# Sequence variants of an antibody Fv modelled against 4a-hydroxytetrahydrobiopterin dehydratase

Target sequence: MTDLHEKQCQSCSADTPALNSGTVASYKAELSNRWTVVNDDTCLEGTFKFKDYYRTQAFVNAVAFIAHREDHHPDISFGYNKATIHLTTHAINALSDNDFICAAKIDRLLD

Starting Fv: VH: QVQLVQSGAEVKKPGASVKVSCKASGYTFTEYDIHWVRQAPGQGLEWMGYIDPKDGRTKYNEKFKGKATMTSDTSASTAYMELSSLRSDDTAVYYCARGNKESFAFDYWGQGTTVTVSS VL: DIVMTQSPSTLSASVGDRVTITCKASQSVYKMLAWYQQKPGKAPKLLISDASKLQSGVPSRFSGSGSGTEFTLTISSLQPDDFATYFCQQDKFDPVTFGQGTKLEIK

Modelled complex:
């Protein structure tokens, strides 16, 4: 098992290399089944369900805290009992280590 | 025993095309990618791209887009690479290799196909 | 593209010597690194995958180490069969890239 959640995001530029499909598959296998690779392997989509709005909103705030600390910001949408998290590295329009690091840290919120 | 057997050497003139075959045996063909790697005379190894035989999906090194076309025939357990508009600097040995994503390496290689492009 | 730089480019050694070949990646490839041996006129042969995992049938005198950007291939006691060219390869990023090779010659 890798320790993705123990890593820290690194700053990205247009020169940041995109992960290949094999690496994406390997990292995805280490995440919870809440995550799906979408948009031709360029985006990581997480779906999270909760009992009520308060738990949903608490989760979203915790994700925002992680995003701020890592300086890597997902797109977040949520409603009464569901949150959807999209991770991508905009500088390269693809997945990088940062997307999977953040996803692993988000998974840890629900342990 | 896993084996990749490639088609024989080719001599071509500039502007022609060539199609190299890679016949796999000893494993389930659709479970692994087939990668293509070239080696010009006296040079190192250069990755060209791959095909996933399960669904025909390909990915190319940008350097070879428009030059190489990778296909497969699952009923024959055979992968193909076609090189078009050949030039003298396309002279090289072309290898097929099996990709094992779990180990991030090419564990079995074909014997290589020499393509020579000369006037 | 990730540049893989090997050193030395050529290495002269005697049977029985311990040799070390290094491979440096221009950015971290984590452990997604392989080592190949190639003899003249032959296809490359996989020696090491995942930076340190020895392939079945490869003699235990071969070993790999490193992670991130710096990797080594070590042959603990050279045998006559080991004189060849060695390549490292990263497979974390597209395009897959190889080192320029290290030719190991008889001294």
């Amino acid at each position: 098992m890798t320790d993705l959640h123990e890593k820290q995001c690194q700053s990205c530029s247009a020169d940041t290399p995109a992960l290949n499909s094999g690496t994406v598959a390997s990292y995805k296998a280490e995440l919870s089944n809440r995550w799906t690779v979408v948009n031709d392997d360029t985006c990581l989509e997480g779906t999270f369900k909760f009992k009520d709005y308060y738990r949903t909103q608490a989760f979203v705030n915790a994700v925002a805290f992680i995003a701020h600390r890592e300086d890597h910001h997902p797109d977040i949408s949520f409603g009464y009992n569901k949150a959807t998290i999209h991770l991508t590295t905009h500088a390269i329009n693809a997945l990088s280590d940062n997307d999977f690091i953040c996803a692993a840290k988000i998974d840890r919120l629900l342990d | 025993q896993v084996q990749l057997v490639q088609s024989g050497a080719e001599v071509k003139k500039p502007g022609a095309s060539v199609k190299v075959s890679c016949k796999a045996s000893g494993y389930t063909f659709t479970e692994y990618d087939i990668h293509w790697v070239r080696q010009a005379p006296g040079q190192g190894l250069e990755w060209m791209g791959y095909i996933d035989p399960k669904d025909g999906r390909t990915k190319y090194n940008e350097k070879f887009k428009g030059k190489a076309t990778m296909t497969s025939d699952t009923s024959a357990s055979t992968a193909y690479m076609e090189l078009s508009s050949l030039r003298s600097d396309d002279t090289a040995v072309y290898y097929c290799a099996r990709g094992n994503k779990e180990s991030f390496a090419f564990d079995y290689w074909g014997q290589g196909t020499t393509v020579t492009v000369s006037s | 593209d990730i540049v893989m730089t090997q050193s030395p480019s050529t290495l002269s050694a005697s049977v029985g010597d311990r040799v070390t070949i290094t491979c440096k990646a221009s950015q971290s490839v984590y452990k997604m690194l392989a080592w190949y041996q190639q003899k003249p006129g032959k296809a490359p042969k996989l020696l090491i995958s995942d930076a340190s995992k020895l392939q079945s049938g490869v003699p235990s005198r071969f070993s790999g180490s490193g992670s991130g950007t710096e990797f080594t291939l070590t042959i603990s006691s050279l045998q006559p069969d080991d004189f060849a060219t060695y390549f490292c390869q990263q497979d974390k990023f597209d395009p897959v890239t190889f080192g320029q090779g290290t030719k190991l010659e008889i001294k």

The target was a Salinisphaeraceae 4a-hydroxytetrahydrobiopterin dehydratase, or possibly one domain of it. The site centred on its P17–N20 loop, the helix beginning at S21, and D97 in another helix. Binder residues are marked HC (heavy chain) or LC (light chain), and unmarked residues belong to the target. Numbering is sequential along each chain.

In the starting design, CDR-L3 lay along the loop and reached T23 and D97, CDR-L1 touched T2, P17, T23 and Y27, and CDR-H3 rested on G22 and T23. All structures were predicted, and each mutation's effect was judged from a computed assessment of the interface, not measured. Each mutant was built on and compared with the best design so far, called the reference.

## LC Y30->E / LC K92->Y

LC Y30 in CDR-L1 lay against T2. LC K92 in CDR-L3 touched L19 and T23, made backbone hydrogen bonds with N20 and T23, and formed a salt bridge with D97. Replacing both was predicted to weaken binding greatly. The mutant could not be placed reliably on the target. Loss of the salt bridge was a plausible cause, although the two effects were not separated.

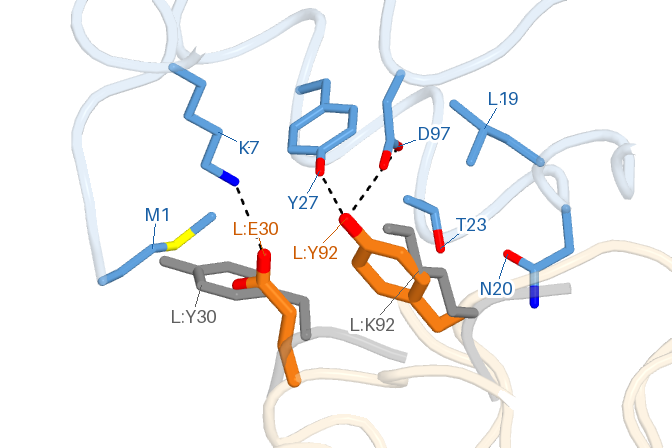
LC Y30->E / LC K92->Y near K7, L19, N20, T23 and D97, with old side chains gray, new ones orange and target residues blue. These views use one predicted model apiece and draw its polar contacts as dashes; only those that persist from model to model count as bonds in the text.

## LC K92->T

The lysine that paired with D97 was changed alone, to threonine. Predicted affinity decreased sharply, and no dependable binding orientation emerged. A short, neutral side chain presumably could neither extend across L19 nor complement the charge of D97.

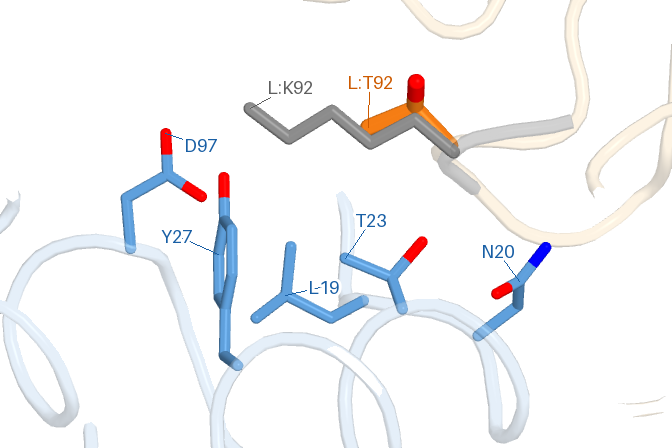
LC K92->T, with the mutant laid onto the reference pose, beside L19, N20, T23, Y27 and D97.

## LC F93->V

LC F93 in CDR-L3 covered P17 and L19. With valine there, predicted affinity was essentially unchanged, and the reference was retained. Valine reached only P17, while LC Y30 gained contact with K7 and LC D94 a hydrogen bond to N20. These gains may have offset the smaller hydrophobic surface.

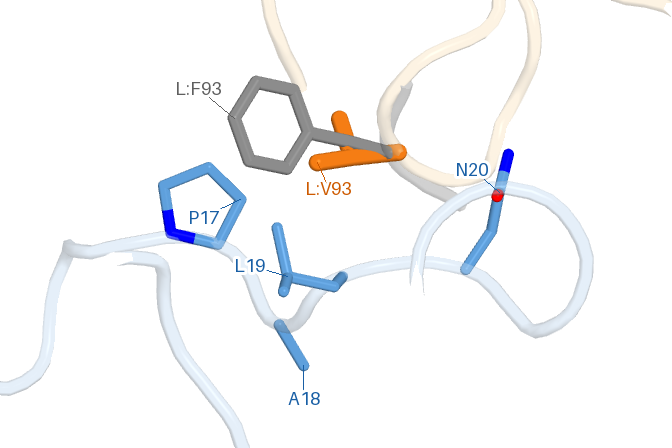
LC F93->V beside P17, A18, L19 and N20.

## LC D91->G / LC V96->I

Within CDR-L3, LC D91 hydrogen-bonded to N20, whereas LC V96 had no consistent target contact. The double mutant came out ahead in the prediction and became the reference. LC G91 made backbone hydrogen bonds with T23 as well as N20, and LC I96 just grazed N20. Removing the aspartate may have let the CDR settle against the helix, but neither mutation was tested alone.

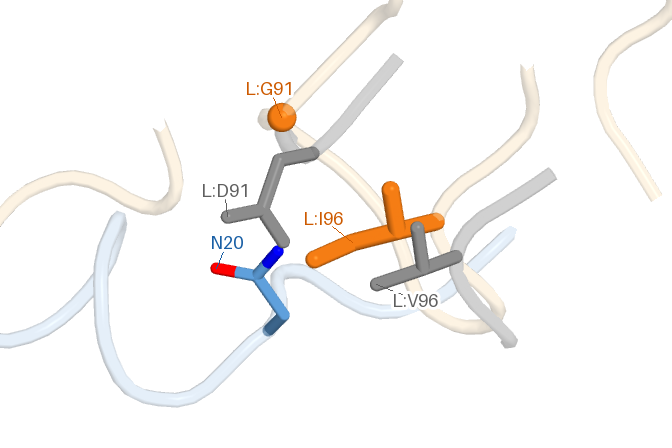
LC D91->G / LC V96->I around N20.

## LC Y30->T / LC D94->G

LC Y30 now both touched and hydrogen-bonded to T2, and LC D94 in CDR-L3 leaned on N20. The modelled interface deteriorated when they were replaced. LC T30 only brushed Y27. LC G94 made backbone hydrogen bonds with A18 and N20, and LC F93 gained one with N20. These bonds may not have made up for the lost side-chain packing or the added flexibility of glycine.

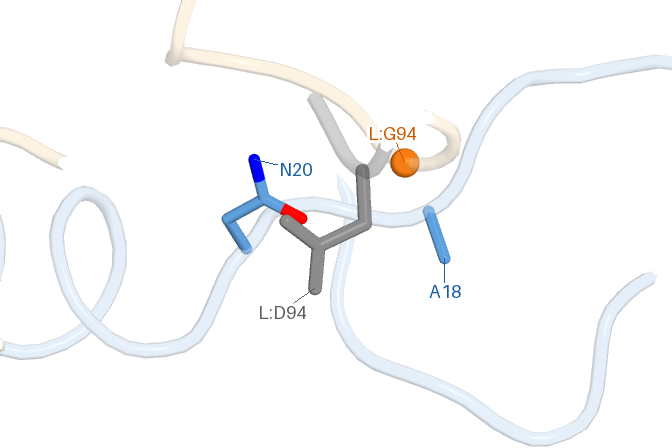
LC D94->G beside A18 and N20.

## LC K92->R

Arginine replaced the lysine that lay on L19, bonded through the backbone to N20 and T23, and paired with D97. Predicted affinity was far lower, and the docking became uncertain. Positive charge alone thus seemed insufficient. The broader guanidinium group may not have fitted where the slender lysine did.

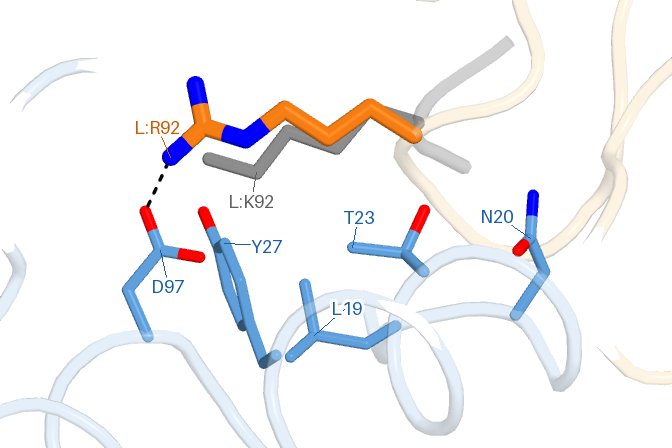
LC K92->R among L19, N20, T23, Y27 and D97.

## HC K101->N / LC K92->L

HC K101 in CDR-H3 skimmed S21, G22 and A25, while LC K92 engaged L19, N20, T23 and D97. This mutant came out far behind in the prediction, without a trustworthy bound arrangement. Leucine offers hydrophobic surface but no charge for D97. Given the other substitutions at LC 92, that mutation could have accounted for the result by itself.

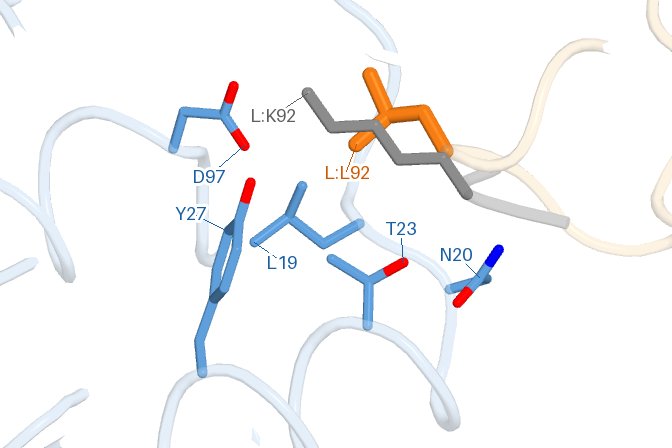
LC K92->L among L19, N20, T23, Y27 and D97.

## LC Y30->D

The CDR-L1 tyrosine that contacted and hydrogen-bonded to T2 was changed to aspartate. Predicted affinity increased, and the mutation was carried forward. LC D30 hydrogen-bonded to Y27 instead, although it sat near the like charge of D97. The new bond, perhaps helped by the positive charge of nearby K7, apparently outweighed that repulsion.

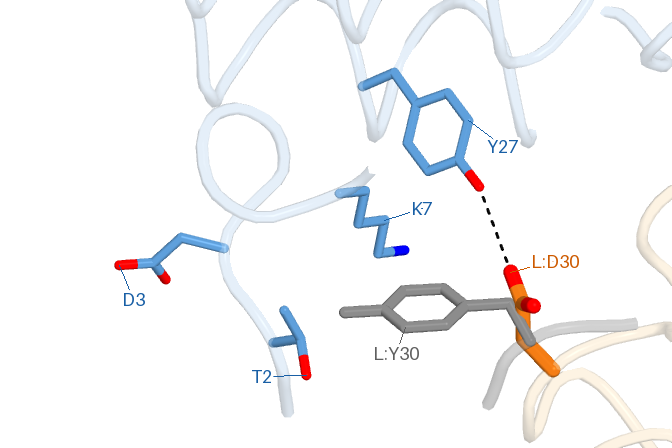
LC Y30->D near T2, D3, K7 and Y27.

## HC F104->Q / LC F93->Y

HC F104 in CDR-H3 lay across N20, S21 and G22, and LC F93 covered P17 and L19. Together the mutations were predicted to weaken binding. HC Q104 kept only the N20 contact, whereas LC Y93 preserved its packing and added a hydrogen bond to D97. HC E102 also parted from A25, and LC M32 from T23. Removal of the HC ring seemed the likelier cause.

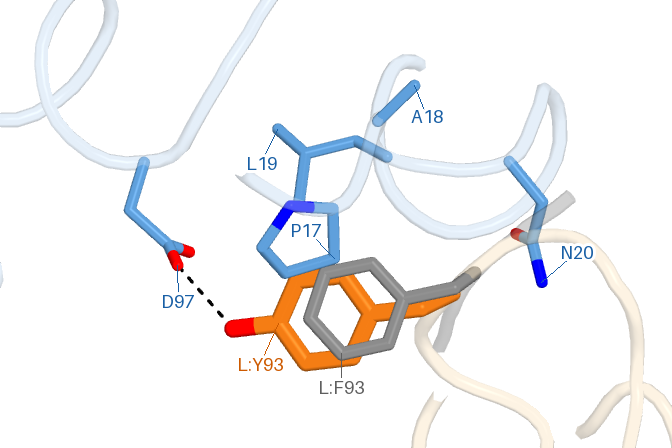
LC F93->Y beside P17, L19, N20 and D97.

## HC Y50->Q / HC K101->F

HC Y50 in CDR-H2 hydrogen-bonded to S21, and HC K101 made only glancing contact with the helix. The modelled interface deteriorated markedly in the mutant. HC Q50 still bonded to S21, HC F101 settled on G22, A25 and S26, and LC D30 gained a salt bridge with K7. However, HC F104 shifted from N20 and G22 to S26, and HC E102 left A25. The new ring may have displaced CDR-H3, but the contacts did not clearly explain so large a loss.

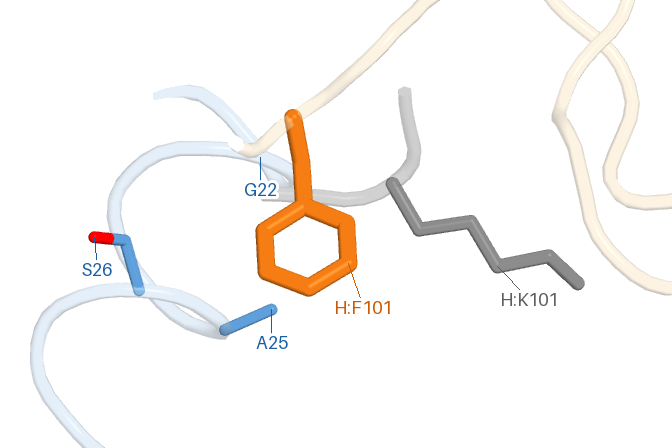
HC K101->F, with the old binder laid onto the new pose, beside G22, A25 and S26.

## HC F104->L

The phenylalanine spanning N20, S21 and G22 was changed alone, to leucine. Predicted affinity decreased steeply. Leucine made no lasting contact with the target, so hydrophobicity alone appeared inadequate. A flat ring probably suited the exposed backbone around G22, which has no side chain to cover it.

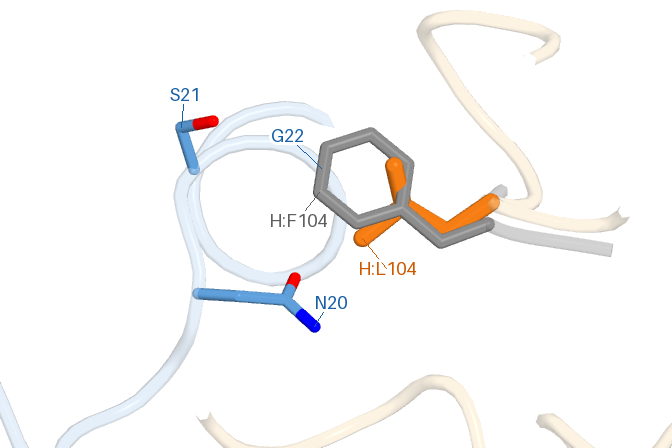
HC F104->L beside N20, S21 and G22.

## HC R57->K / LC F93->G

HC R57 in CDR-H2 formed a salt bridge with D41, and LC F93 rested on P17 and L19. Predicted affinity was much lower after both were replaced. HC K57 no longer held the target, and LC G93 offered only a backbone hydrogen bond with N20. CDR-H3 also lost contacts with G22 and A25. The missing salt bridge, the uncovered hydrophobic patch or both could have been responsible.

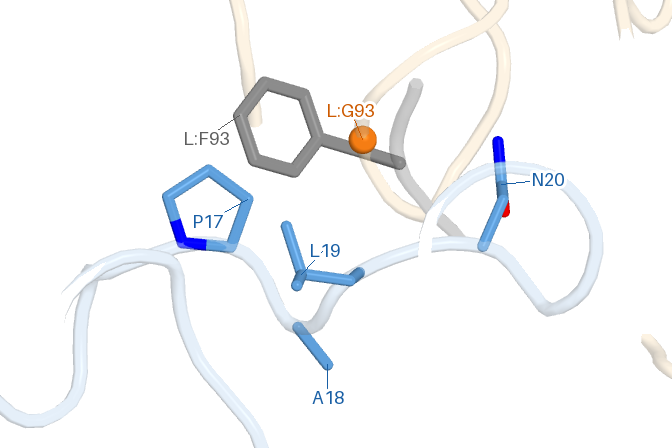
LC F93->G beside P17, A18, L19 and N20.

## HC S103->L / LC I96->D

Both original residues were marginal contacts, HC S103 in CDR-H3 with G22 and LC I96 with N20. The modelled interface improved, and this mutant became the reference. LC D96 hydrogen-bonded to N20, while HC L103 had no stable target contact. HC K101 gained packing against G22 and HC F104 exchanged N20 for S26, although HC Y50 lost its hydrogen bond to S21 and HC E102 left A25. A carboxylate suited to the N20 amide was the simplest explanation, but an indirect effect of the leucine on CDR-H3 remained possible.

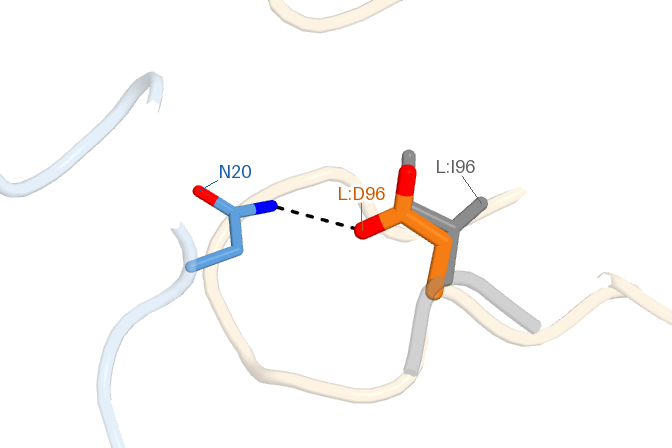
LC I96->D beside N20.

## LC M32->Y / LC D94->Q

LC M32 in CDR-L1 sat against T23, and LC D94 touched N20 while sharing a backbone hydrogen bond with A18. The pair of mutations was predicted to weaken binding substantially. LC Q94 reproduced the aspartate's contacts, but LC Y32 only grazed M1, T23 and Y27. LC G91 lost its bond to T23, and HC Y50 its contact with S21. The rigid tyrosine may have fitted the helix less well than flexible methionine.

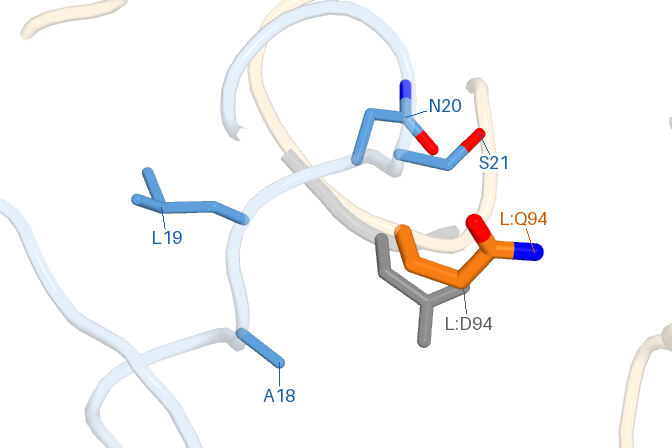
LC D94->Q beside A18, L19, N20 and S21.

## HC D33->E / LC F93->Y

HC D33 in CDR-H1 scarcely reached S21, and LC F93 covered P17 and L19. The mutant came out about level in the prediction and was not adopted. The longer HC E33 hydrogen-bonded to S21, and LC Y93 again added a bond to D97. LC K92 gained contacts with T23 and Y27 but approached the like charge of K7. That repulsion, or the cost of stripping water from polar groups, may have cancelled the gains.

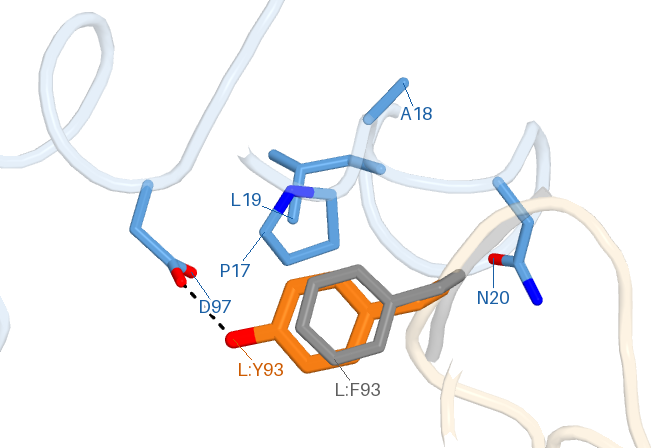
LC F93->Y beside P17, A18, L19, N20 and D97.

## HC S103->L / LC Y30->D / LC D91->G / LC V96->D

The best design overall carried these four mutations relative to the start, with LC 96 having passed through isoleucine. Its predicted affinity was far higher than that of the starting Fv, and its interface was modelled with confidence.

Final Fv: VH: QVQLVQSGAEVKKPGASVKVSCKASGYTFTEYDIHWVRQAPGQGLEWMGYIDPKDGRTKYNEKFKGKATMTSDTSASTAYMELSSLRSDDTAVYYCARGNKELFAFDYWGQGTTVTVSS VL: DIVMTQSPSTLSASVGDRVTITCKASQSVDKMLAWYQQKPGKAPKLLISDASKLQSGVPSRFSGSGSGTEFTLTISSLQPDDFATYFCQQGKFDPDTFGQGTKLEIK

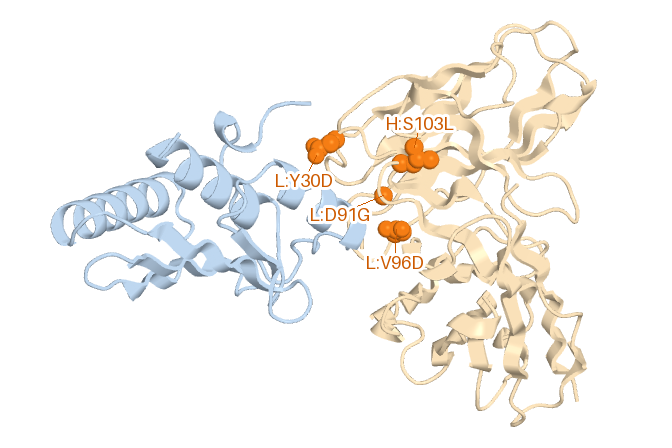
The whole final complex, with the target pale blue, the binder pale orange and side chains that differ from the start as orange spheres.

## What the predictions favored at this site

The predictions favored a CDR-L3 whose backbone hydrogen-bonded with A18, N20 and T23. The clearest side-chain requirements were lysine at LC 92, crossing L19 to reach D97, and phenylalanine at HC 104, lying against the helix at G22. Aspartate was preferred to tyrosine at LC 30. Glycine at LC 91 and aspartate at LC 96 suited the surroundings of N20, although each arrived with a second mutation. LC 93 accepted phenylalanine, valine and apparently tyrosine, all of which covered P17.

The main changes to avoid were replacements of LC K92 or HC F104, even conservative ones. Paired mutants argued less directly for keeping arginine at HC 57 opposite D40 and D41, methionine at LC 32, aspartate at LC 94 and tyrosine at HC 50, and against glycine at LC 93 or phenylalanine at HC 101. Additional hydrogen bonds did not reliably raise predicted affinity, particularly when existing packing was lost.